# Reshaping a nanobody against an archaeal MoaD/ThiS protein

The target, a MoaD/ThiS family protein from Archaea: MASEVLRIIAFGPLAEELSARNLQIAYVKGKSIQDYVQQLSVAKWLNMGLTVALNGEVCQLQSIPMPGDEIALLPPVSGG

The starting nanobody: EVQLLESGGGLVQPGGSLRLSCAASGRTFSTRAMGWFRQAPGKGREFVATISRNGGSTYYGDSVKGRFTISRDNSKNTAYLQMNSLRAEDTAVYYCAALRERAGVIYDDSDDNYWGQGTQVTVSS

Folding the sequences together gives this model.
Amino acid sequence: MASEVLRIIAFGPLAEELSARNLQIAYVKGKSIQDYVQQLSVAKWLNMGLTVALNGEVCQLQSIPMPGDEIALLPPVSGG
Amino acid sequence: EVQLLESGGGLVQPGGSLRLSCAASGRTFSTRAMGWFRQAPGKGREFVATISRNGGSTYYGDSVKGRFTISRDNSKNTAYLQMNSLRAEDTAVYYCAALRERAGVIYDDSDDNYWGQGTQVTVSS
Repeated sequence: MASEVLRIIAFGPLAEELSARNLQIAYVKGKSIQDYVQQLSVAKWLNMGLTVALNGEVCQLQSIPMPGDEIALLPPVSGG
Repeated sequence: EVQLLESGGGLVQPGGSLRLSCAASGRTFSTRAMGWFRQAPGKGREFVATISRNGGSTYYGDSVKGRFTISRDNSKNTAYLQMNSLRAEDTAVYYCAALRERAGVIYDDSDDNYWGQGTQVTVSS
């Protein structure tokens, strides 16, 4: 009866905003990375050049993870 | 505030089993996810397992999946970790944690988390 989850790893200022680097979120069939970011209440980053990766491979925000996947949330680096 | 006390650790042969308990005191046990983490000598703290506050979701680290089972009994303010098929690499101090859980999100490393003092598990070959 175990429910499935996704692992979320947050970096840089996004991790600071969440006050955590490592999070778990319940897997929902058909839900995209963009939707999980909205659930985390950090949706502003979607409009600021957020890079995302699934299991270490950069991908699109519309990508749909599988149960047990790891989602990395990589905010842009400010240029000087 | 939550205070956590682990018990059930000890010495066991490879292939053996142990059951860890984490007794919680304080008013907020049922509003938090519960987790088990472990730390071997000279290593960082490693995630082992979590269970949601209502018990409906469980998640396991890859190295323990299929061998360990997390559970909780909210009427007794206690979380458990059943450890089967133990191996030498499972040797560690095991820590219970009461984890922030909000809007379906469990925060493994939030400053708002509470930690027990740990219980030693030793698997000798």

The site centres on the target's Asn22–Ala26 strand, the loop before it, and nearby Val5, Arg7, Gln39 and Leu40. The nanobody's CDR3 loop pairs with that strand through backbone hydrogen bonds, supported by CDR2.

Numbering is sequential along each chain, and residues are the binder's unless marked as the target's. Each variant is compared with the template, the best design so far. All structures and outcomes are computed predictions, so real binding may differ.

## CDR2 and CDR3 around the target strand

Problem: What does R100Y, early in CDR3, do?

Solution: The variant is inferior by the score and is dropped. Arg100 grazes target Leu18, whereas tyrosine finds no lasting contact, perhaps lacking arginine's flexible reach.

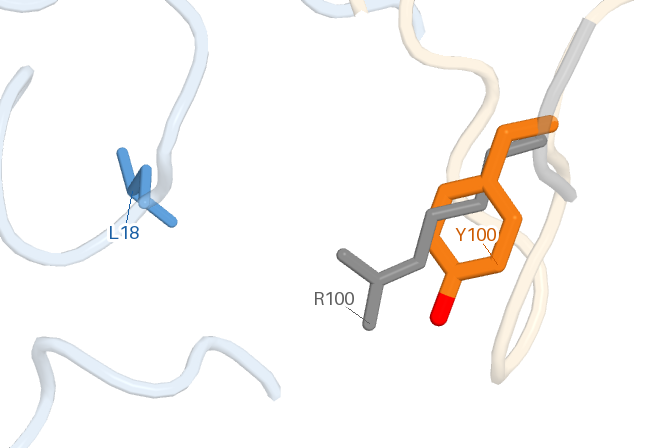
R100Y near target Leu18, with the old side chain gray, the new one orange and target residues blue. Here and below, any dashes link polar atoms that lie close in one sampled model; the discussion ignores those that don't recur across predictions.

Problem: How does T50D fare in CDR2?

Solution: It scores as far inferior. Thr50 packs against target Gln24 and hydrogen-bonds to it; with aspartate, no reliable complex emerges. Burying a charge here is probably costly.

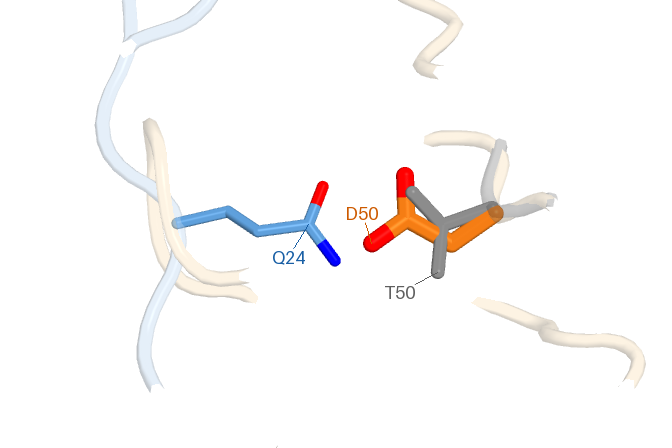
T50D, overlaid on the template's pose, beside target Gln24.

Problem: What about G104N and D109A in CDR3?

Solution: The pair is far inferior by the score, and its placement is uncertain. Gly104 skims the target, while Asp109 hydrogen-bonds to target Asn22 and the backbone of target Arg21 and Asn22. Alanine's side chain cannot do that, though either replacement could be responsible.

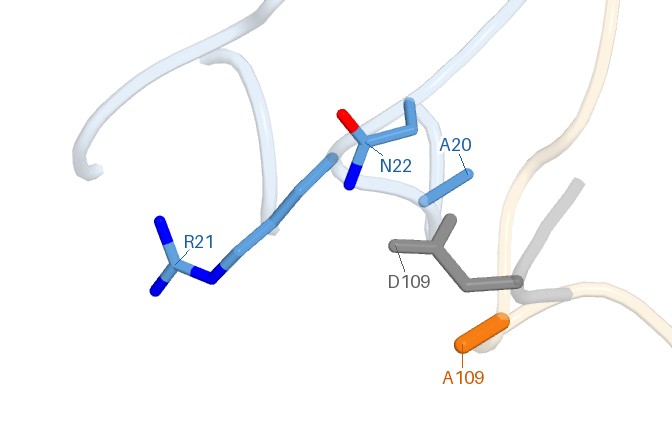
D109A, overlaid on the template's pose, with target Ala20, Arg21 and Asn22.

Problem: What if Y59F in CDR2 joins D108G and D109L in CDR3?

Solution: The result is far inferior, with no dependable pose. The replacements remove polar groups that bond to the target: Tyr59's to Arg7, Asp108's to Gln24, and Asp109's to Arg21 and Asn22. Their effects cannot be separated.

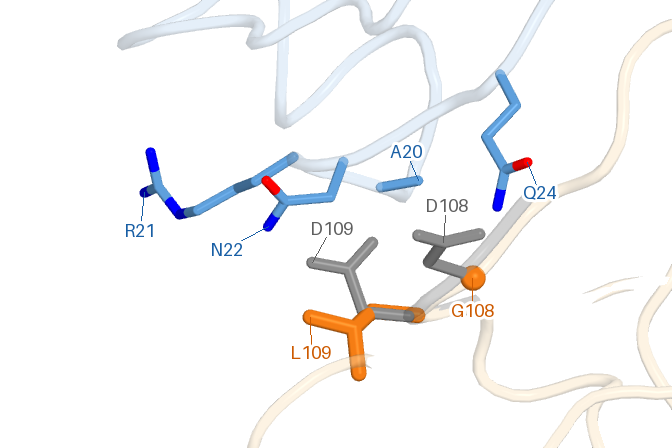
D109L and D108G, overlaid on the template's pose, with target Ala20, Arg21, Asn22 and Gln24.

Problem: How does CDR2's T58V fare with CDR3's I106N and S110Y?

Solution: By the score it is far inferior, and it cannot be placed reliably. Thr58 and Ser110 only brush the target, and Ile106 pairs with target Gln24 through its backbone, so the old contacts reveal no clear culprit.

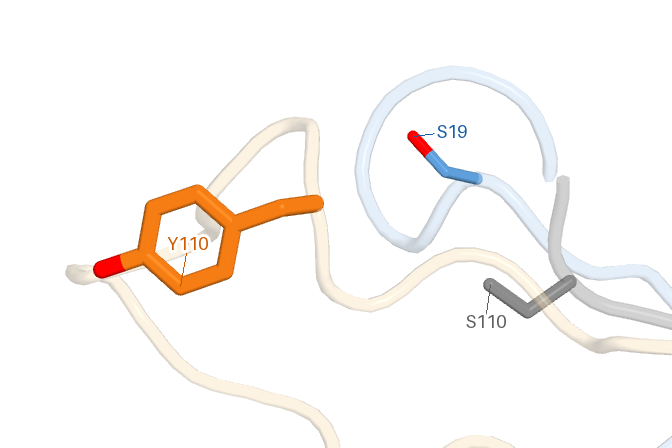
S110Y, overlaid on the template's pose, near target Ser19.

Problem: What does D108I do alone in CDR3?

Solution: It is superior by the score and becomes the template. Isoleucine gives up aspartate's hydrogen bond to target Gln24, but keeps the backbone pairing with target Asn22 and packs against both. A nonpolar side chain may be easier to bury here than a charge.

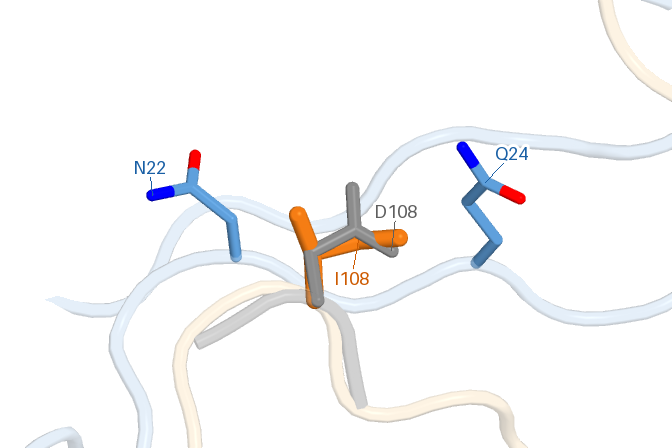
D108I against target Asn22 and Gln24.

## The edges of the interface

Problem: What follows from S57T in CDR2 with A103N in CDR3?

Solution: The score rates the pair superior, and both carry forward. Thr57 rests against target Ser3, which serine only grazed. Asn103's backbone bonds to target Gln39, which Ala103 only brushes in the preceding template. Either could supply the gain.

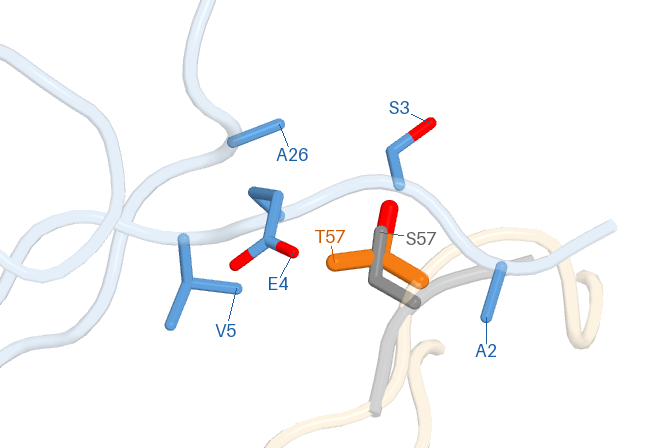
S57T near target Ala2, Ser3, Glu4 and Val5.

Problem: How does CDR3 take R100I?

Solution: This variant is inferior and is set aside. Like tyrosine, isoleucine loses the light touch on target Leu18, though so faint a contact explains little.

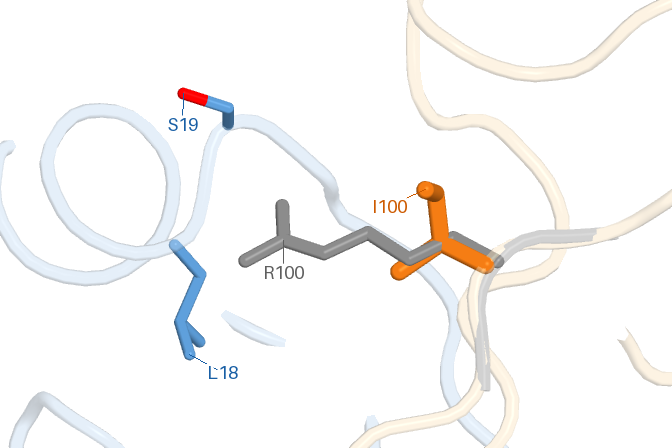
R100I near target Leu18 and Ser19.

## The packing around target Leu23

Problem: What does Y107F change in CDR3?

Solution: The score is essentially level, so Tyr107 stays. Both rings lie against target Ala20 and Leu23, suggesting the hydroxyl is dispensable. Asn103 also gains a hydrogen bond to target Gln39's backbone.

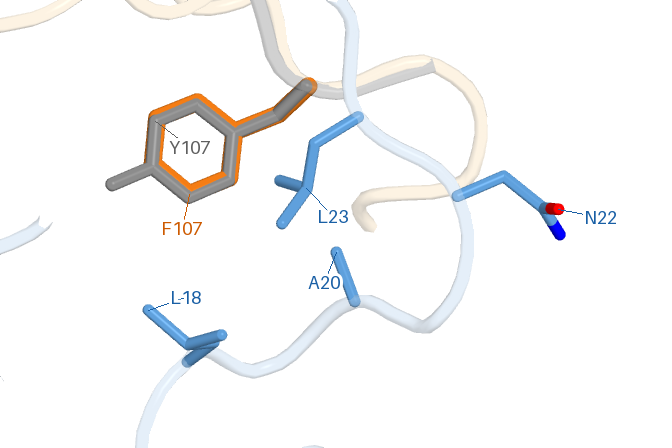
Y107F among target Leu18, Ala20, Asn22 and Leu23.

Problem: And Y107L?

Solution: Leucine is inferior by the score. It meets the same target Ala20 and Leu23, so the contacts alone do not explain this; a broad ring may fill the space better.

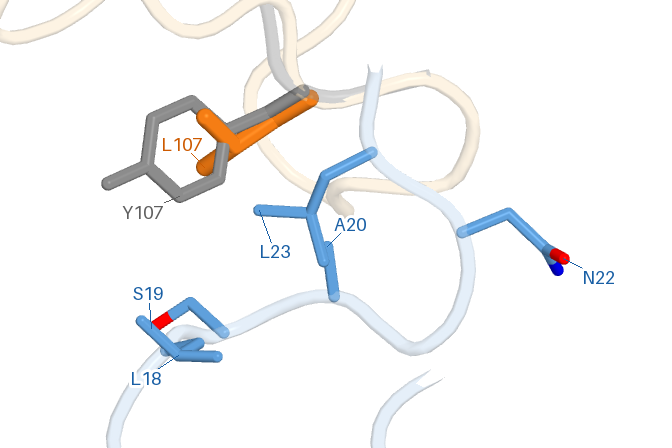
Y107L among target Leu18, Ala20, Asn22 and Leu23.

Problem: What happens next door with I108F?

Solution: It proves far inferior. Phenylalanine keeps the backbone pairing but loses target Leu23. Thr58, Tyr60 and Ile106 gain contacts, while Thr50 loses its packing with target Gln24 and Tyr59 its bond to target Arg7. The bulky ring seems to shift the binder.

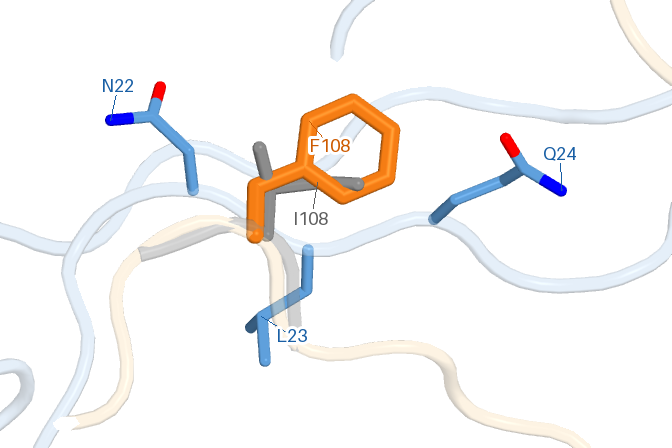
I108F against target Asn22, Leu23 and Gln24.

Problem: How do T50N in CDR2 and Y107E in CDR3 combine?

Solution: They are far inferior by the score, yielding no trustworthy complex. Asparagine may disturb Thr50's fit with target Gln24, and glutamate would bring charge to nonpolar target Ala20 and Leu23.

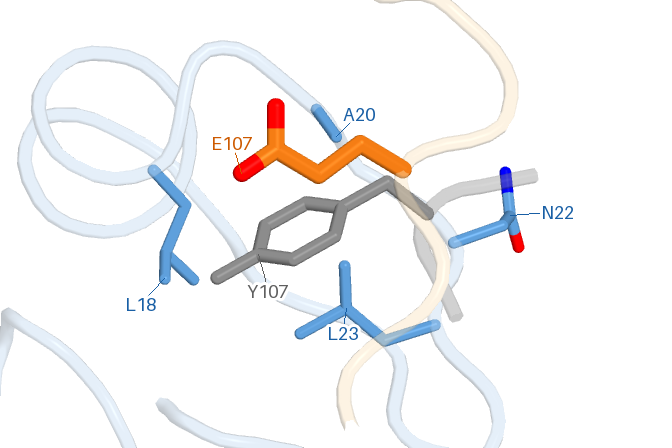
Y107E, overlaid on the template's pose, near target Ala20 and Leu23.

## Beside target Leu18 and Ser19

Problem: What comes of M34I in CDR1 with R102E and D111P in CDR3?

Solution: This variant is superior by the score and becomes the template. Pro111 settles against target Ser19, which aspartate hardly reached, and Arg100 gains a hydrogen bond to target Leu18's backbone. Proline may steady the loop. Positions 34 and 102 make no stable target contact before or after, but could help indirectly.

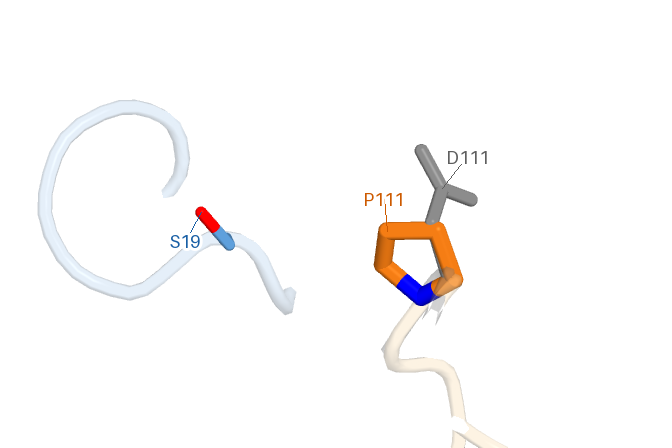
D111P beside target Ser19.

Problem: What do R100K, E102P and I108L do within CDR3?

Solution: They score about even, and the template stands. Lysine loses the bond to target Leu18, leucine keeps the strand pairing but loses target Leu23, and Pro102 makes no lasting contact. Thr57 gains packing with target Ser3, so losses and gains may cancel.

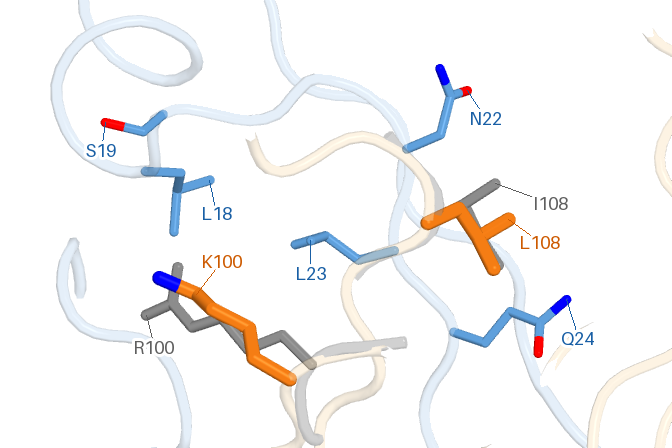
I108L and R100K with target Leu18, Asn22, Leu23 and Gln24.

Problem: How does Y107R fare in CDR3?

Solution: The score marks it far inferior. Arg107 bonds to target Leu18's backbone, but Arg100 loses its own bond there, and the ring's packing with target Ala20 and Leu23 disappears. One polar contact apparently cannot repay that.

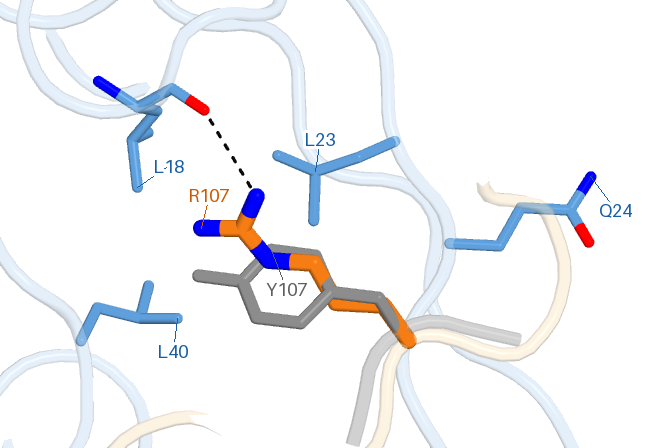
Y107R, with the template overlaid on the new pose, near target Leu18, Leu23, Gln24 and Leu40.

## Facing target Ile25, Gln39 and Leu40

Problem: What about V105M, I108S and P111L in CDR3?

Solution: Together they are far inferior, and the pose is uncertain. Val105 nestles among target Leu23, Ile25 and Leu40, where methionine may be too long. Serine also sheds Ile108's nonpolar bulk, and leucine removes proline's rigidity beside target Ser19. Any of these could matter.

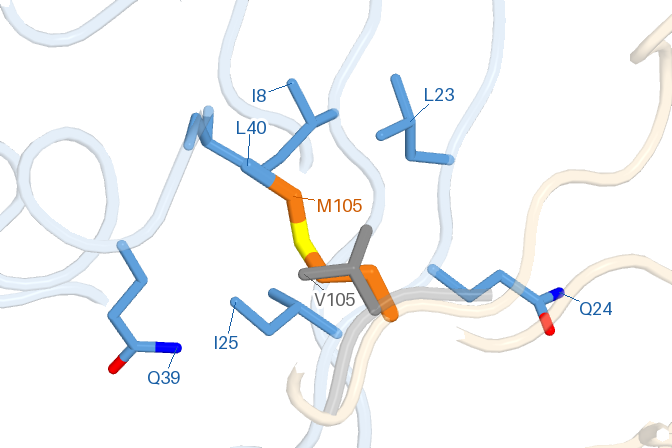
V105M among target Ile8, Leu23, Ile25 and Leu40.

Problem: How does the same loop take N103H, V105I and D109V?

Solution: This variant is far inferior by the score and has no convincing placement. Valine cannot reproduce Asp109's side-chain hydrogen bonds, though histidine near target Gln39 or extra bulk at position 105 may contribute.

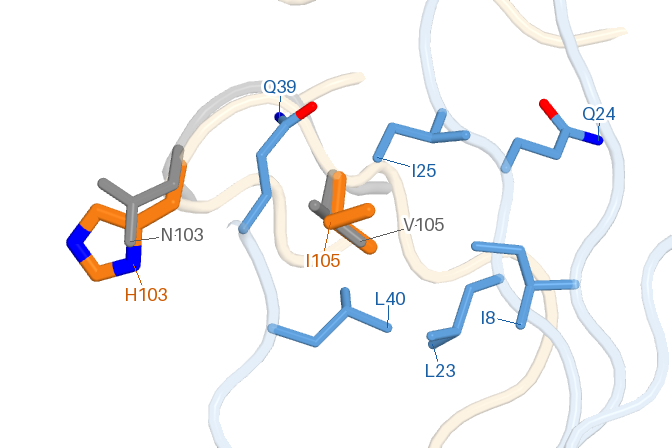
V105I and N103H, overlaid on the template's pose, with target Leu23, Ile25, Gln39 and Leu40.

Problem: What does N103L do alone?

Solution: The score is about unchanged, so Asn103 remains. The bond to target Gln39 survives, presumably because it uses the binder's backbone, and Thr57 gains packing with target Ser3.

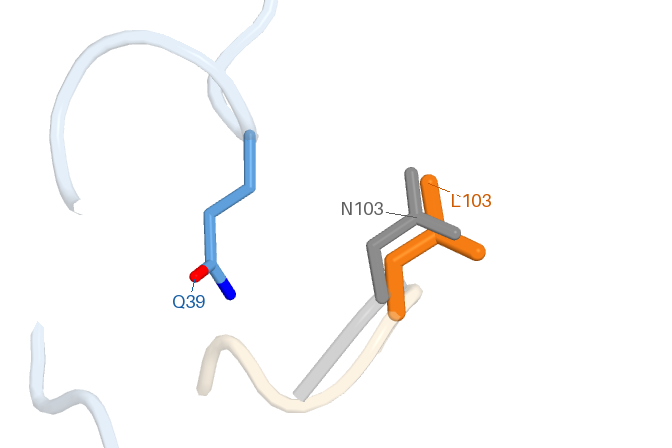
N103L beside target Gln39.

Problem: What results from CDR2's T50S with CDR3's G104W and Y107S?

Solution: The combination scores as far inferior and is dropped. Ser50 keeps the hydrogen bond to target Gln24 but loses the packing, and Ser107 scarcely reaches target Ala20 and Leu23. Trp104, like glycine, only skims the surface. Lost packing is a plausible cause.

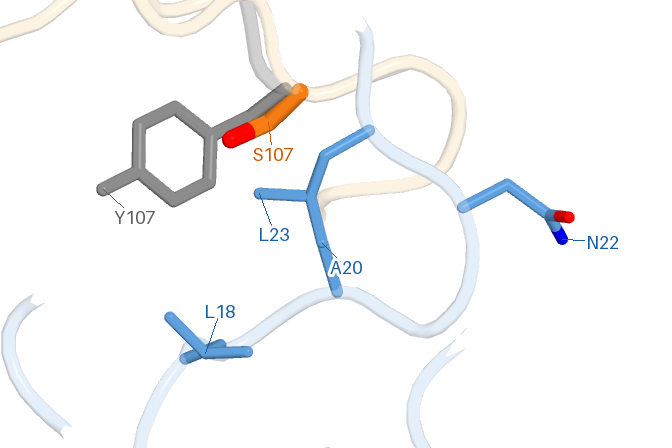
Y107S near target Leu18, Ala20, Asn22 and Leu23.

## The whole interface

The best design carries M34I, S57T, R102E, A103N, D108I and D111P. It is far superior to the start by the score, and its interface is confidently predicted.

Its sequence: EVQLLESGGGLVQPGGSLRLSCAASGRTFSTRAIGWFRQAPGKGREFVATISRNGGTTYYGDSVKGRFTISRDNSKNTAYLQMNSLRAEDTAVYYCAALREENGVIYIDSPDNYWGQGTQVTVSS

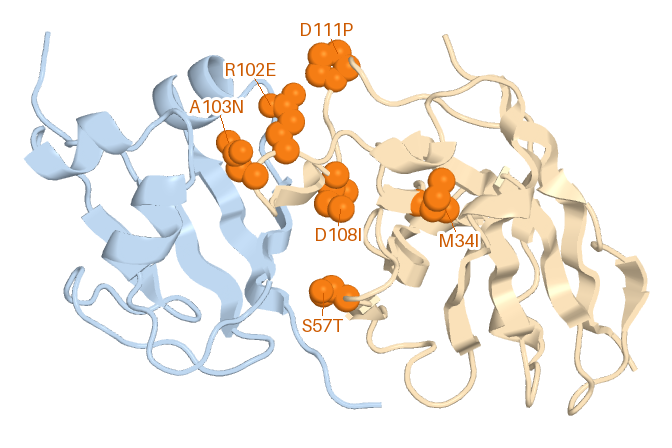
The final complex, with the target pale blue, the binder pale orange and side chains that differ from the start as orange spheres.

The predictions favor a CDR3 whose backbone, at positions 106 and 108, pairs with target Gln24 and Asn22. Around that pairing they favor well-fitted nonpolar side chains: valine at 105, an aromatic ring at 107, and a branched aliphatic residue such as isoleucine at 108.

The favored design also keeps Thr50 against target Gln24, Tyr59 against target Val5 and Arg7, and Pro111 against target Ser19, with Arg100 and Asp109 bonding to the target's backbone. Every variant lacking Asp109 fares poorly, although none changes it alone. Position 103 accepts either asparagine or leucine.

The predictions argue against aspartate at 50, tyrosine or isoleucine at 100, a charged or smaller non-aromatic residue at 107, and a bulky ring at 108.